# Reshaping a minibinder against an SMI1/KNR4 protein

The surface that this binder covered, on an SMI1/KNR4 family (SUKH-1) protein from Sphingobacterium, spanned helices, short strands and the loops between them. It was rich in acidic side chains, with aromatic and aliphatic ones scattered among them. The binder was a 75-residue miniprotein with three helices. All structures and binding outcomes here were computed, and none was measured.

Target sequence: MENGRIEEKDLRALISSLQLPPVILEIYDENIKDPQVAEYFEETYFKPESILTLSAEEQKIYQTDRFVPLLQIDNSLIIAYDTERKGYIDYYLESDPMDSPLYTWDGVFLEQVTLWFEDEMEEDEILHLGKTLHLKHVPEILESLMEAEEDGELDTFEGKDQWMTTELKKWKMVLAEKTQ

Starting binder: RLRRELGEEFAEIFEEFRPELIEVIRAQGQDPAEALAEIEEKLRRKEARWDPTRGEGLRPRVFEFLFHQLRRRRR

The predicted pose of the binder on its target:
Amino acid sequence: MENGRIEEKDLRALISSLQLPPVILEIYDENIKDPQVAEYFEETYFKPESILTLSAEEQKIYQTDRFVPLLQIDNSLIIAYDTERKGYIDYYLESDPMDSPLYTWDGVFLEQVTLWFEDEMEEDEILHLGKTLHLKHVPEILESLMEAEEDGELDTFEGKDQWMTTELKKWKMVLAEKTQ
Amino acid sequence: RLRRELGEEFAEIFEEFRPELIEVIRAQGQDPAEALAEIEEKLRRKEARWDPTRGEGLRPRVFEFLFHQLRRRRR
């Protein structure tokens, strides 16, 4: 960390030490190797420039000395590592990282798996995206999503909330409740 | 011009979801007026960051943003 700012080299070092999927650093390098995922990933997943370009004082809003950003989704959502509790969180830039539960790697991506499904990707594509991100249980999650869709559960906030809560518990994807 | 049309679309989509937002916020034991004001302000800040050149539909993205906000307000 230089001048009190977190920098890309700090993120790369943490990504390597956590042994995250190789595609994460390929995203940083803008050189995704697997052509089956490259088109979707290049449009969707980015290094977290919305945090990296902030001043040291602005970065304090997101507590980057504790919550190290790893990935940005679109212009909006940050996936970060909580160095105190040793797990993953996510937050929109308009929100507070302290409001996130602590997730496993699989848990912090569960919402993304639902979006892949809701975007009507082919099943084999979803499975390949999940494998590339080293996600567990994607076949079983897809089956659960298909049942929930048939029942109309995913069409309302309450229904999707119940589905998500059940699925997170089923696979033990929440390591701790939000910090408060 | 495009930014103005986007702002109107955000507001229209928010109003579509407003009745359910109220129901969920009340079920969470919170004051709907206060919580909606907070969520709406966050949505307006997200609107400012929205890339109008994206090919994806706005409505699903607003739904996911609102869904995320509701989950984070749970106790």

In the starting model, binder residues F17, E20, L21, F63, L66, F67 and L70 gathered around the target's F157. The binder's second helix lay against target E94, while its third helix and tail reached target Y92 and several aspartates. Each mutant was made from the working design, the best so far, and compared with it. Replacements always refer to the binder.

## E64L

E64L was predicted to bind far worse and was dropped. The glutamate had sat uncomfortably near target E111 and E118, but it also rested on L115 and formed a salt bridge with K160. With leucine, the model could not place the binder reliably. Removing the repulsion may not have made up for leaving those charged neighbors without a polar partner.

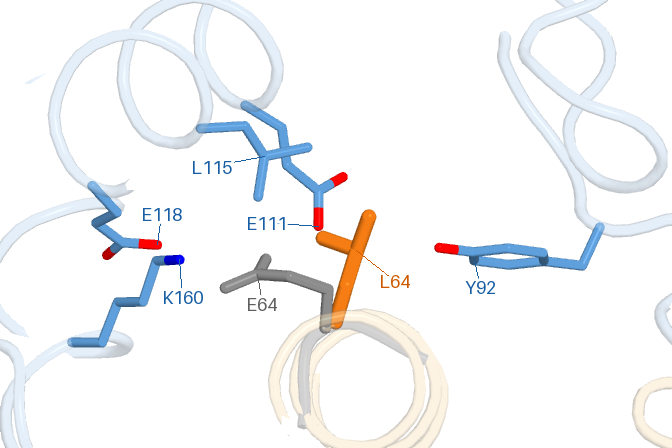
E64L overlaid on the earlier pose near target E111, L115, E118 and K160, with the old side chain gray, the new one orange and target residues blue. In every panel, a dashed line is a polar contact in that particular model; a bond that most other predictions lack is treated as absent in the text.

## F17Y/F63V/E64Q

Predicted affinity fell with F17Y/F63V/E64Q, and the mutant was set aside. Both phenylalanines had leaned on target F157, but neither Y17 nor V63 held a consistent contact. The binder settled in a different position, where Q64 hydrogen-bonded to target Y40 and T44. Shrinking residue 63 may have loosened the cluster around F157, though the three effects could not be separated.

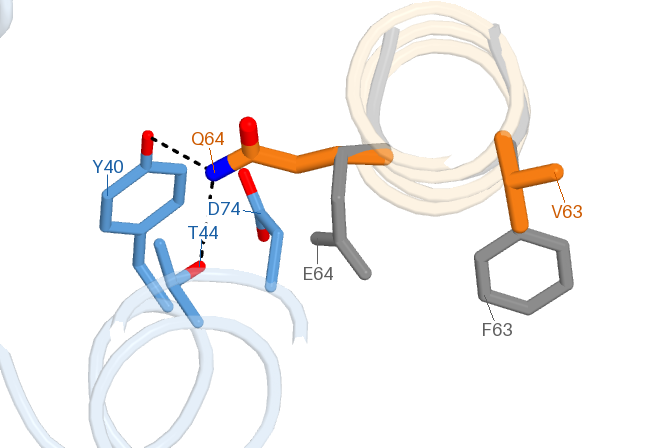
E64Q and F63V near target Y40, T44 and D74, with the old binder overlaid on the new pose.

## P60R/H68F

The calculation strongly disfavored P60R/H68F, so neither replacement was kept. In the third helix, P60 had made no lasting contact, whereas H68 lay against target Y92 and hydrogen-bonded to D90. No trustworthy binding mode emerged. Phenylalanine cannot make that hydrogen bond, which is one possible explanation.

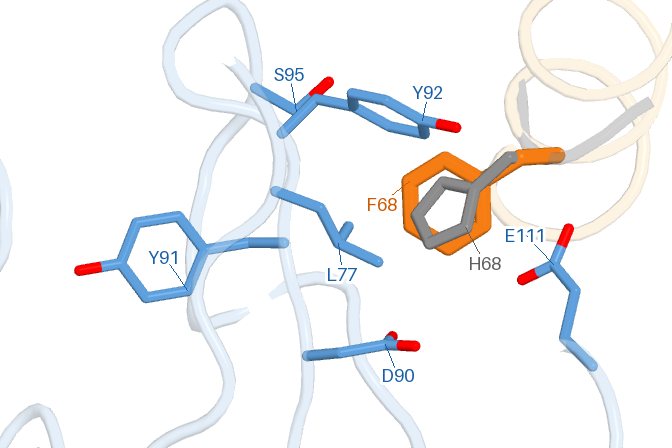
H68F overlaid on the earlier pose near target D90, Y91 and Y92.

## E20L/R71M/R72Q

E20L/R71M/R72Q scored far below the working design and was discarded. Binder E20 had hydrogen-bonded to the target backbone at F157 and E158, while R71 and R72 formed salt bridges with target D161 and D90, respectively. The mutant's placement was too uncertain to interpret. Losing so much polar chemistry at once was plausibly costly, but no single replacement could be blamed.

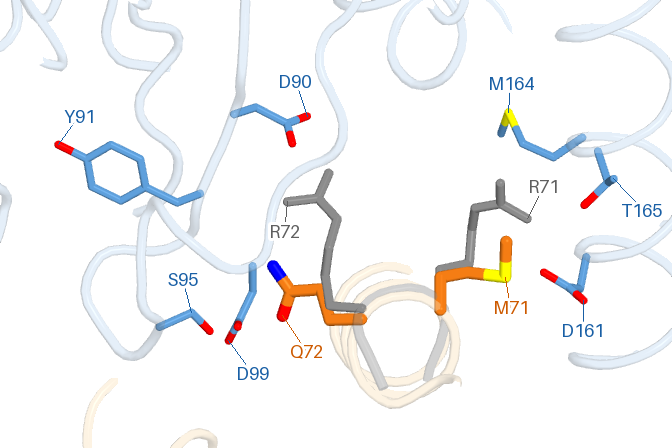
R72Q and R71M overlaid on the earlier pose near target D90, D99, D161 and T165.

## L21F/R49K/R71K

With L21F/R49K/R71K, predicted affinity dropped sharply, and the starting design stayed in place. Binder L21 had touched target F157, and the arginines had paired with target E94 and D161. Although lysine preserved both charges, the model found no convincing arrangement. Crowding by the new ring or lysine's different hydrogen-bonding geometry might have been responsible.

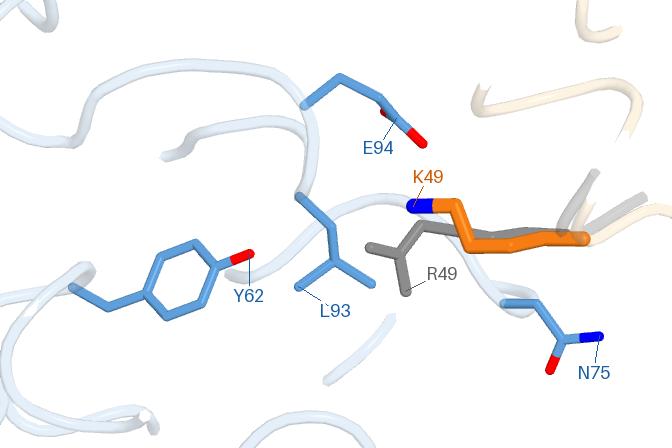
R49K overlaid on the earlier pose near target N75, L93 and E94.

## R71I

R71I scored about level with the working design and was not adopted. Near the end of the third helix, the arginine had engaged target D161, M164 and T165. Isoleucine instead rested on target E43, with the binder docked differently. The tie therefore said little about whether isoleucine suited the original site.

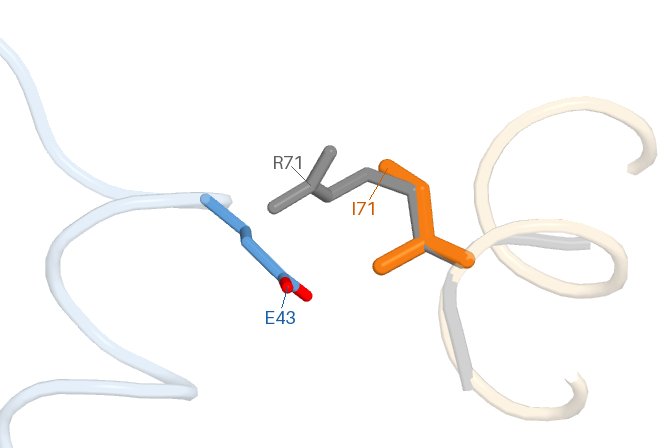
R71I beside target E43, with the old binder overlaid on the new pose.

## E23A

E23A was predicted to bind better and became the working design. Neither side chain at this first-helix position made steady contact with the target. Elsewhere, the backbone of binder R49 gained a hydrogen bond to target N75, and binder E20 lost its bond to the E158 backbone. These shifts did not clearly explain the gain. Alanine favors helices, and shedding a negative charge may have helped against an acidic target.

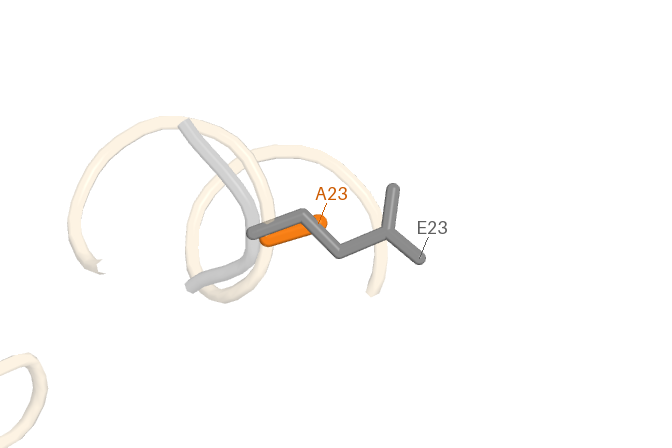
E23A, with no target residue close enough to be drawn.

## V24L/K46Y/P60R

Predicted affinity rose with V24L/K46Y/P60R, and all three replacements were carried forward. V24 had only grazed target F157 and E158, whereas the longer leucine settled against both. In the second helix, Y46 traded lysine's hydrogen bond to target S76 for packing against S76 and Y92.

Unlike the proline, R60 reached the target, lying along L115 and E118, hydrogen-bonding to the E118 backbone and forming a salt bridge with D119. Each change looked chemically suitable, but the credit belonged to the set. P60R's presence here also suggested that H68F had been the liability in their earlier pairing.

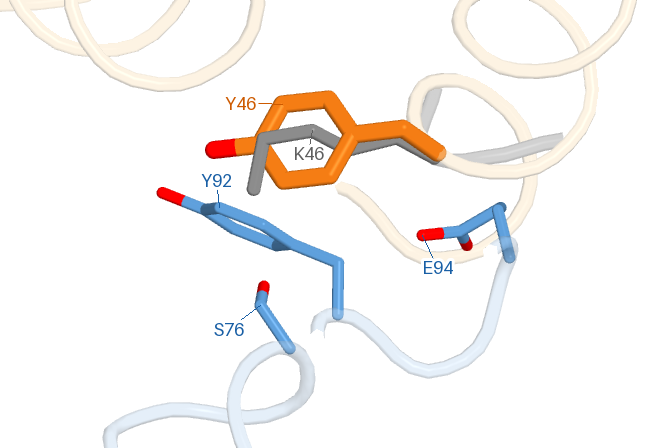
K46Y beside target S76, Y92 and E94.

## F17Y

F17Y alone left predicted affinity essentially unchanged and was not retained. Tyrosine lay against target F157 just as phenylalanine had. This first-helix position apparently had room for a hydroxyl but no use for it.

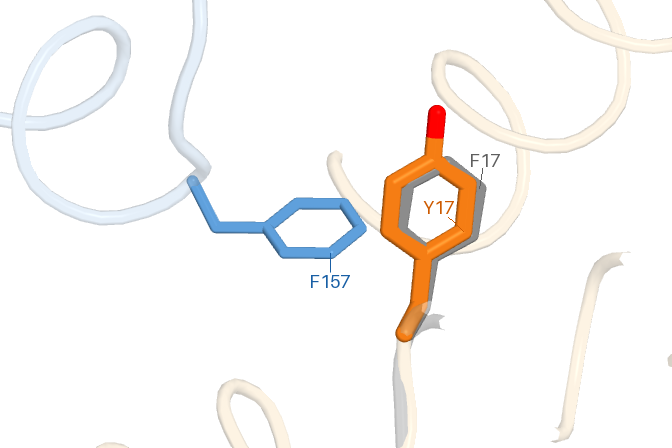
F17Y beside target F157.

## F63D/H68W/L70F

F63D/H68W/L70F was heavily disfavored by the calculation and went no further. Of F63's target partners, T156, F157 and K160, aspartate kept only F157. W68 packed against target D90 and Y92 without histidine's hydrogen bond, and F70 touched D161 where leucine had touched F157. A charge in the hydrophobic cluster and added bulk along the third helix could both have hurt.

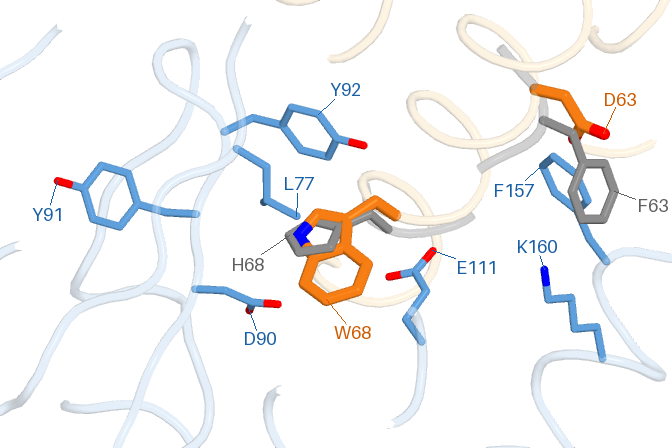
H68W and F63D near target D90, Y92, F157 and K160.

## R45A/R49D

The calculation saw little difference with R45A/R49D, and the working design was unchanged. A45 still touched target E94 but lost arginine's hydrogen bond to its backbone. D49 gave up the salt bridge to E94 and merely brushed target N75 and L93. These second-helix arginines seemed less important than their contacts suggested, although a new bridge from binder R61 to target D74 may have compensated.

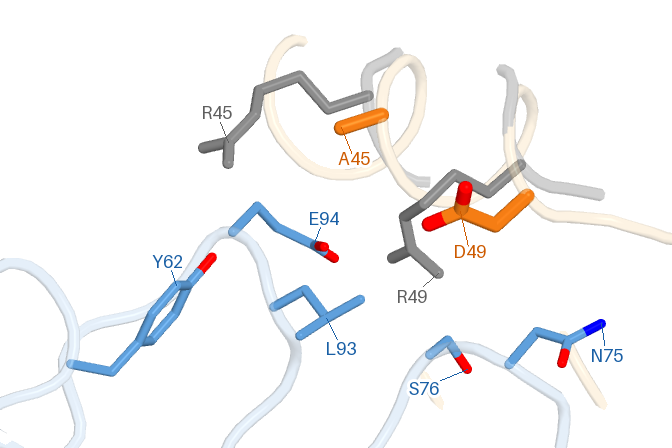
R49D and R45A near target N75, L93 and E94.

## Y46K/F67R

Predicted affinity was much lower for Y46K/F67R, which was rejected. Y46 had rested on target S76 and Y92, and F67 on F157, K160, D161 and M164. The binder shifted to another pose, with K46 bridging to target E118 and D119, and R67 to E43. The new salt bridges apparently could not substitute for the lost packing.

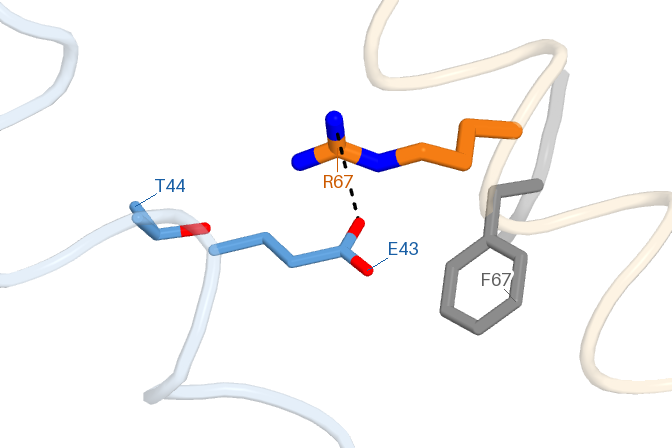
F67R near target E43 and T44, with the old binder overlaid on the new pose.

## F67Y

F67Y scored on a par with the working design and was left behind. Tyrosine preserved the ring's contacts and added a hydrogen bond to target D161. Meanwhile, binder R71 lost its salt bridge to that same aspartate, along with its contacts to M164 and T165. The gain and losses may have cancelled.

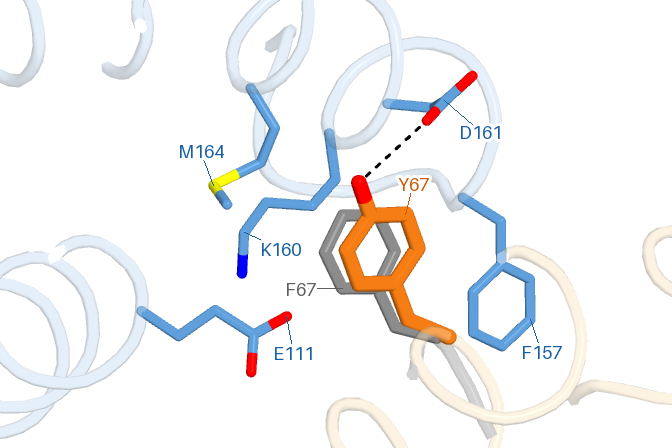
F67Y among target F157, K160, D161 and M164.

## R26E/E38D/R45A

Predicted affinity held roughly steady with R26E/E38D/R45A, and none was kept. Binder positions 26 and 38 had no regular target partner before or after. A45 again touched target E94 without the hydrogen bond, further suggesting that this bond was dispensable.

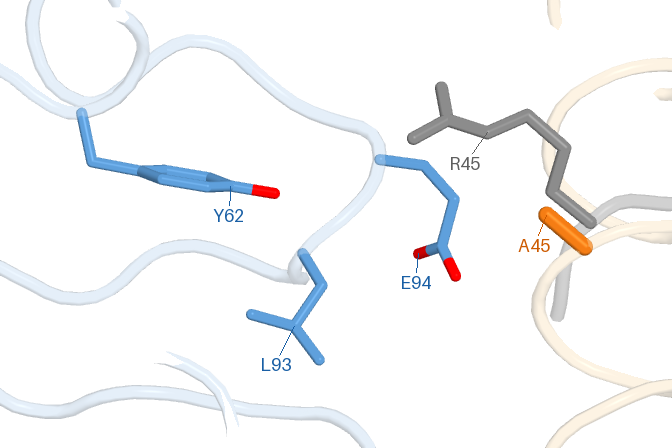
R45A near target Y62, L93 and E94.

## R54H/F65P/R74L

R54H/F65P/R74L was predicted to bind much worse and was abandoned. The binder's loop arginines, R54 and R74, had paired with target D74 and D161, respectively, and F65 had rested on Y92 and E94. The mutant had no dependable docked structure. Proline probably disrupted the third helix, though the lost charges could also have mattered.

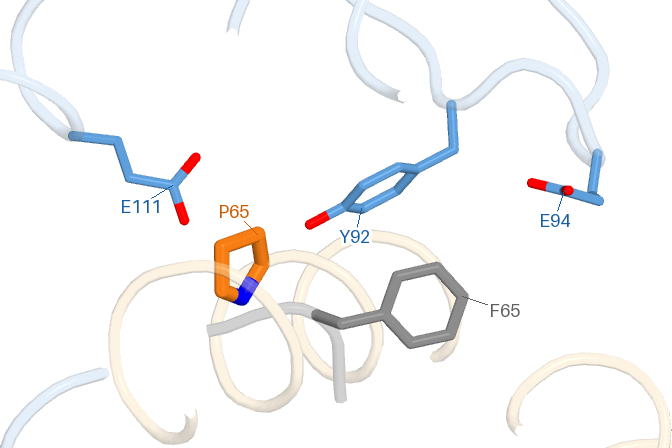
F65P near target Y92, E94 and E111.

## Y46F/R49N/F63Y

Y46F/R49N/F63Y scored below the working design and was passed over. F46 kept contact with target Y92 but lost S76, while N49 made a hydrogen bond to E94 in place of a salt bridge. Y63 stayed on target F157 and hydrogen-bonded to K160, but no longer touched T156. Several modest losses may have added up.

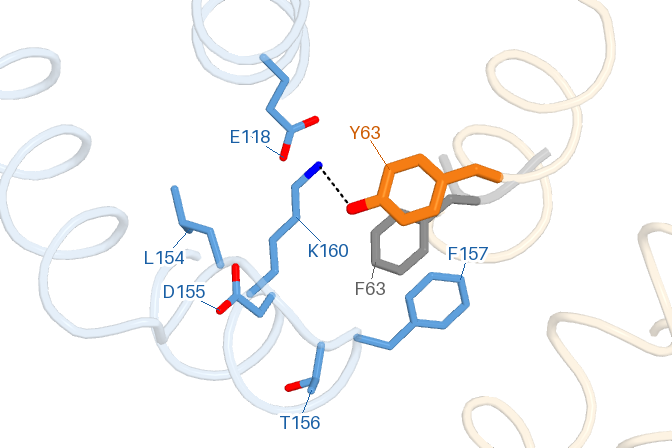
F63Y near target T156, F157 and K160.

## E64Q/F67L

The calculation favored E64Q/F67L, making it the new working design. Q64 replaced the salt bridge to target K160 with a hydrogen bond, packed against E111 and L115, and removed the like-charge pairing with E118. L67 kept the phenylalanine's contacts with target F157, K160 and D161 but not M164.

Glutamine plausibly relieved repulsion while remaining a polar partner, which leucine at position 64 could not be. Neither replacement was tested alone, however, and E64Q had earlier appeared in a lower-scoring mutant alongside F63V.

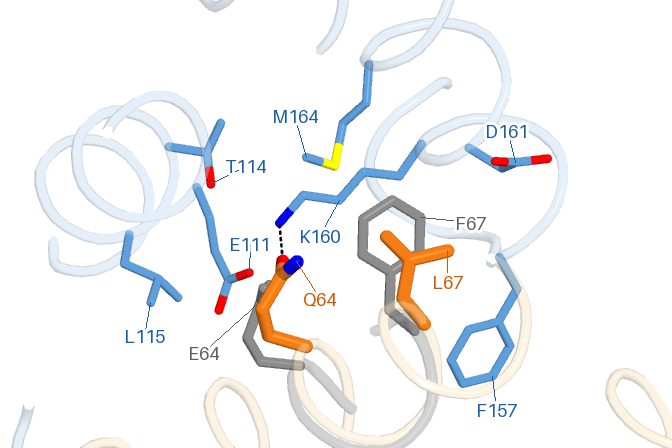
F67L and E64Q near target E111, L115, F157, K160 and D161.

## F63L

F63L lowered predicted affinity and was not kept. Leucine still touched target F157 but missed T156 and K160. Neighboring binder Q64 also lost its contacts with target E111, L115 and K160, while binder R54 picked up E43 and T44. The phenyl ring seemed to help seat this whole stretch of the third helix.

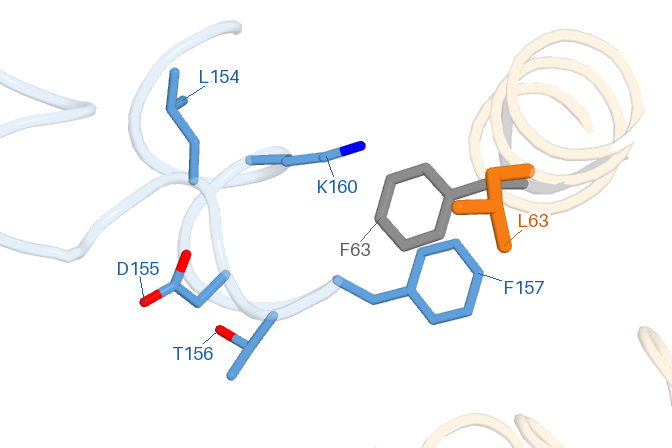
F63L near target T156, F157 and K160.

## The final design and what the target wants

The best design carried E23A/V24L/K46Y/P60R/E64Q/F67L. It was predicted to bind far better than the starting binder, and its interface was modelled with confidence.

Final binder: RLRRELGEEFAEIFEEFRPELIALIRAQGQDPAEALAEIEEKLRRYEARWDPTRGEGLRRRVFQFLLHQLRRRRR

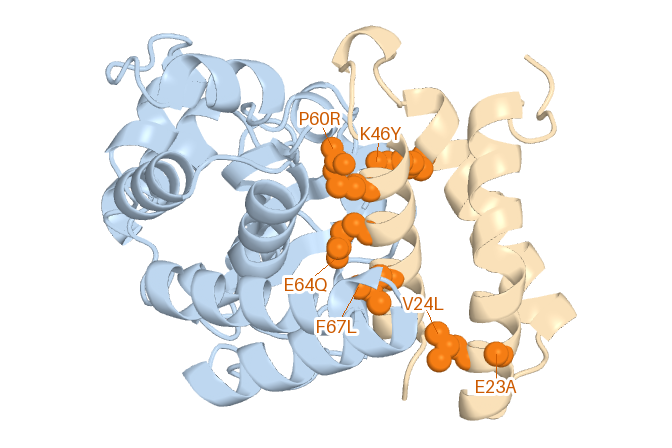
The final complex, with the target pale blue, the binder pale orange and side chains that differ from the start shown as orange spheres.

The predictions favored a largely hydrophobic cluster around target F157, built from binder F17, L21, L24, F63, L66, L67 and L70. Position 63 had the clearest preference: every mutant that replaced its phenylalanine scored lower, including the single change to leucine. Position 17 accepted either phenylalanine or tyrosine, and position 67 accommodated those or leucine. Around target Y92, the favored design had Y46, F65 and H68, and both mutants with a larger, less polar ring at 68 fared badly.

Along the acidic parts of the surface, the calculations favored designs with arginine at binder position 60 facing target D119, neutral but polar glutamine at 64, and alanine in place of glutamate at 23. Binder R71 and R72 remained paired with target D161 and D90, though neither was shown to be essential alone. Binder R45 and R49 were more forgiving.

The predictions argued against leucine at 64 and, on the evidence of combined replacements, against charges at 63 or 67 and proline in the middle of the third helix. They favored preserving the packing around target F157 and Y92, with charges matched to the surface around it.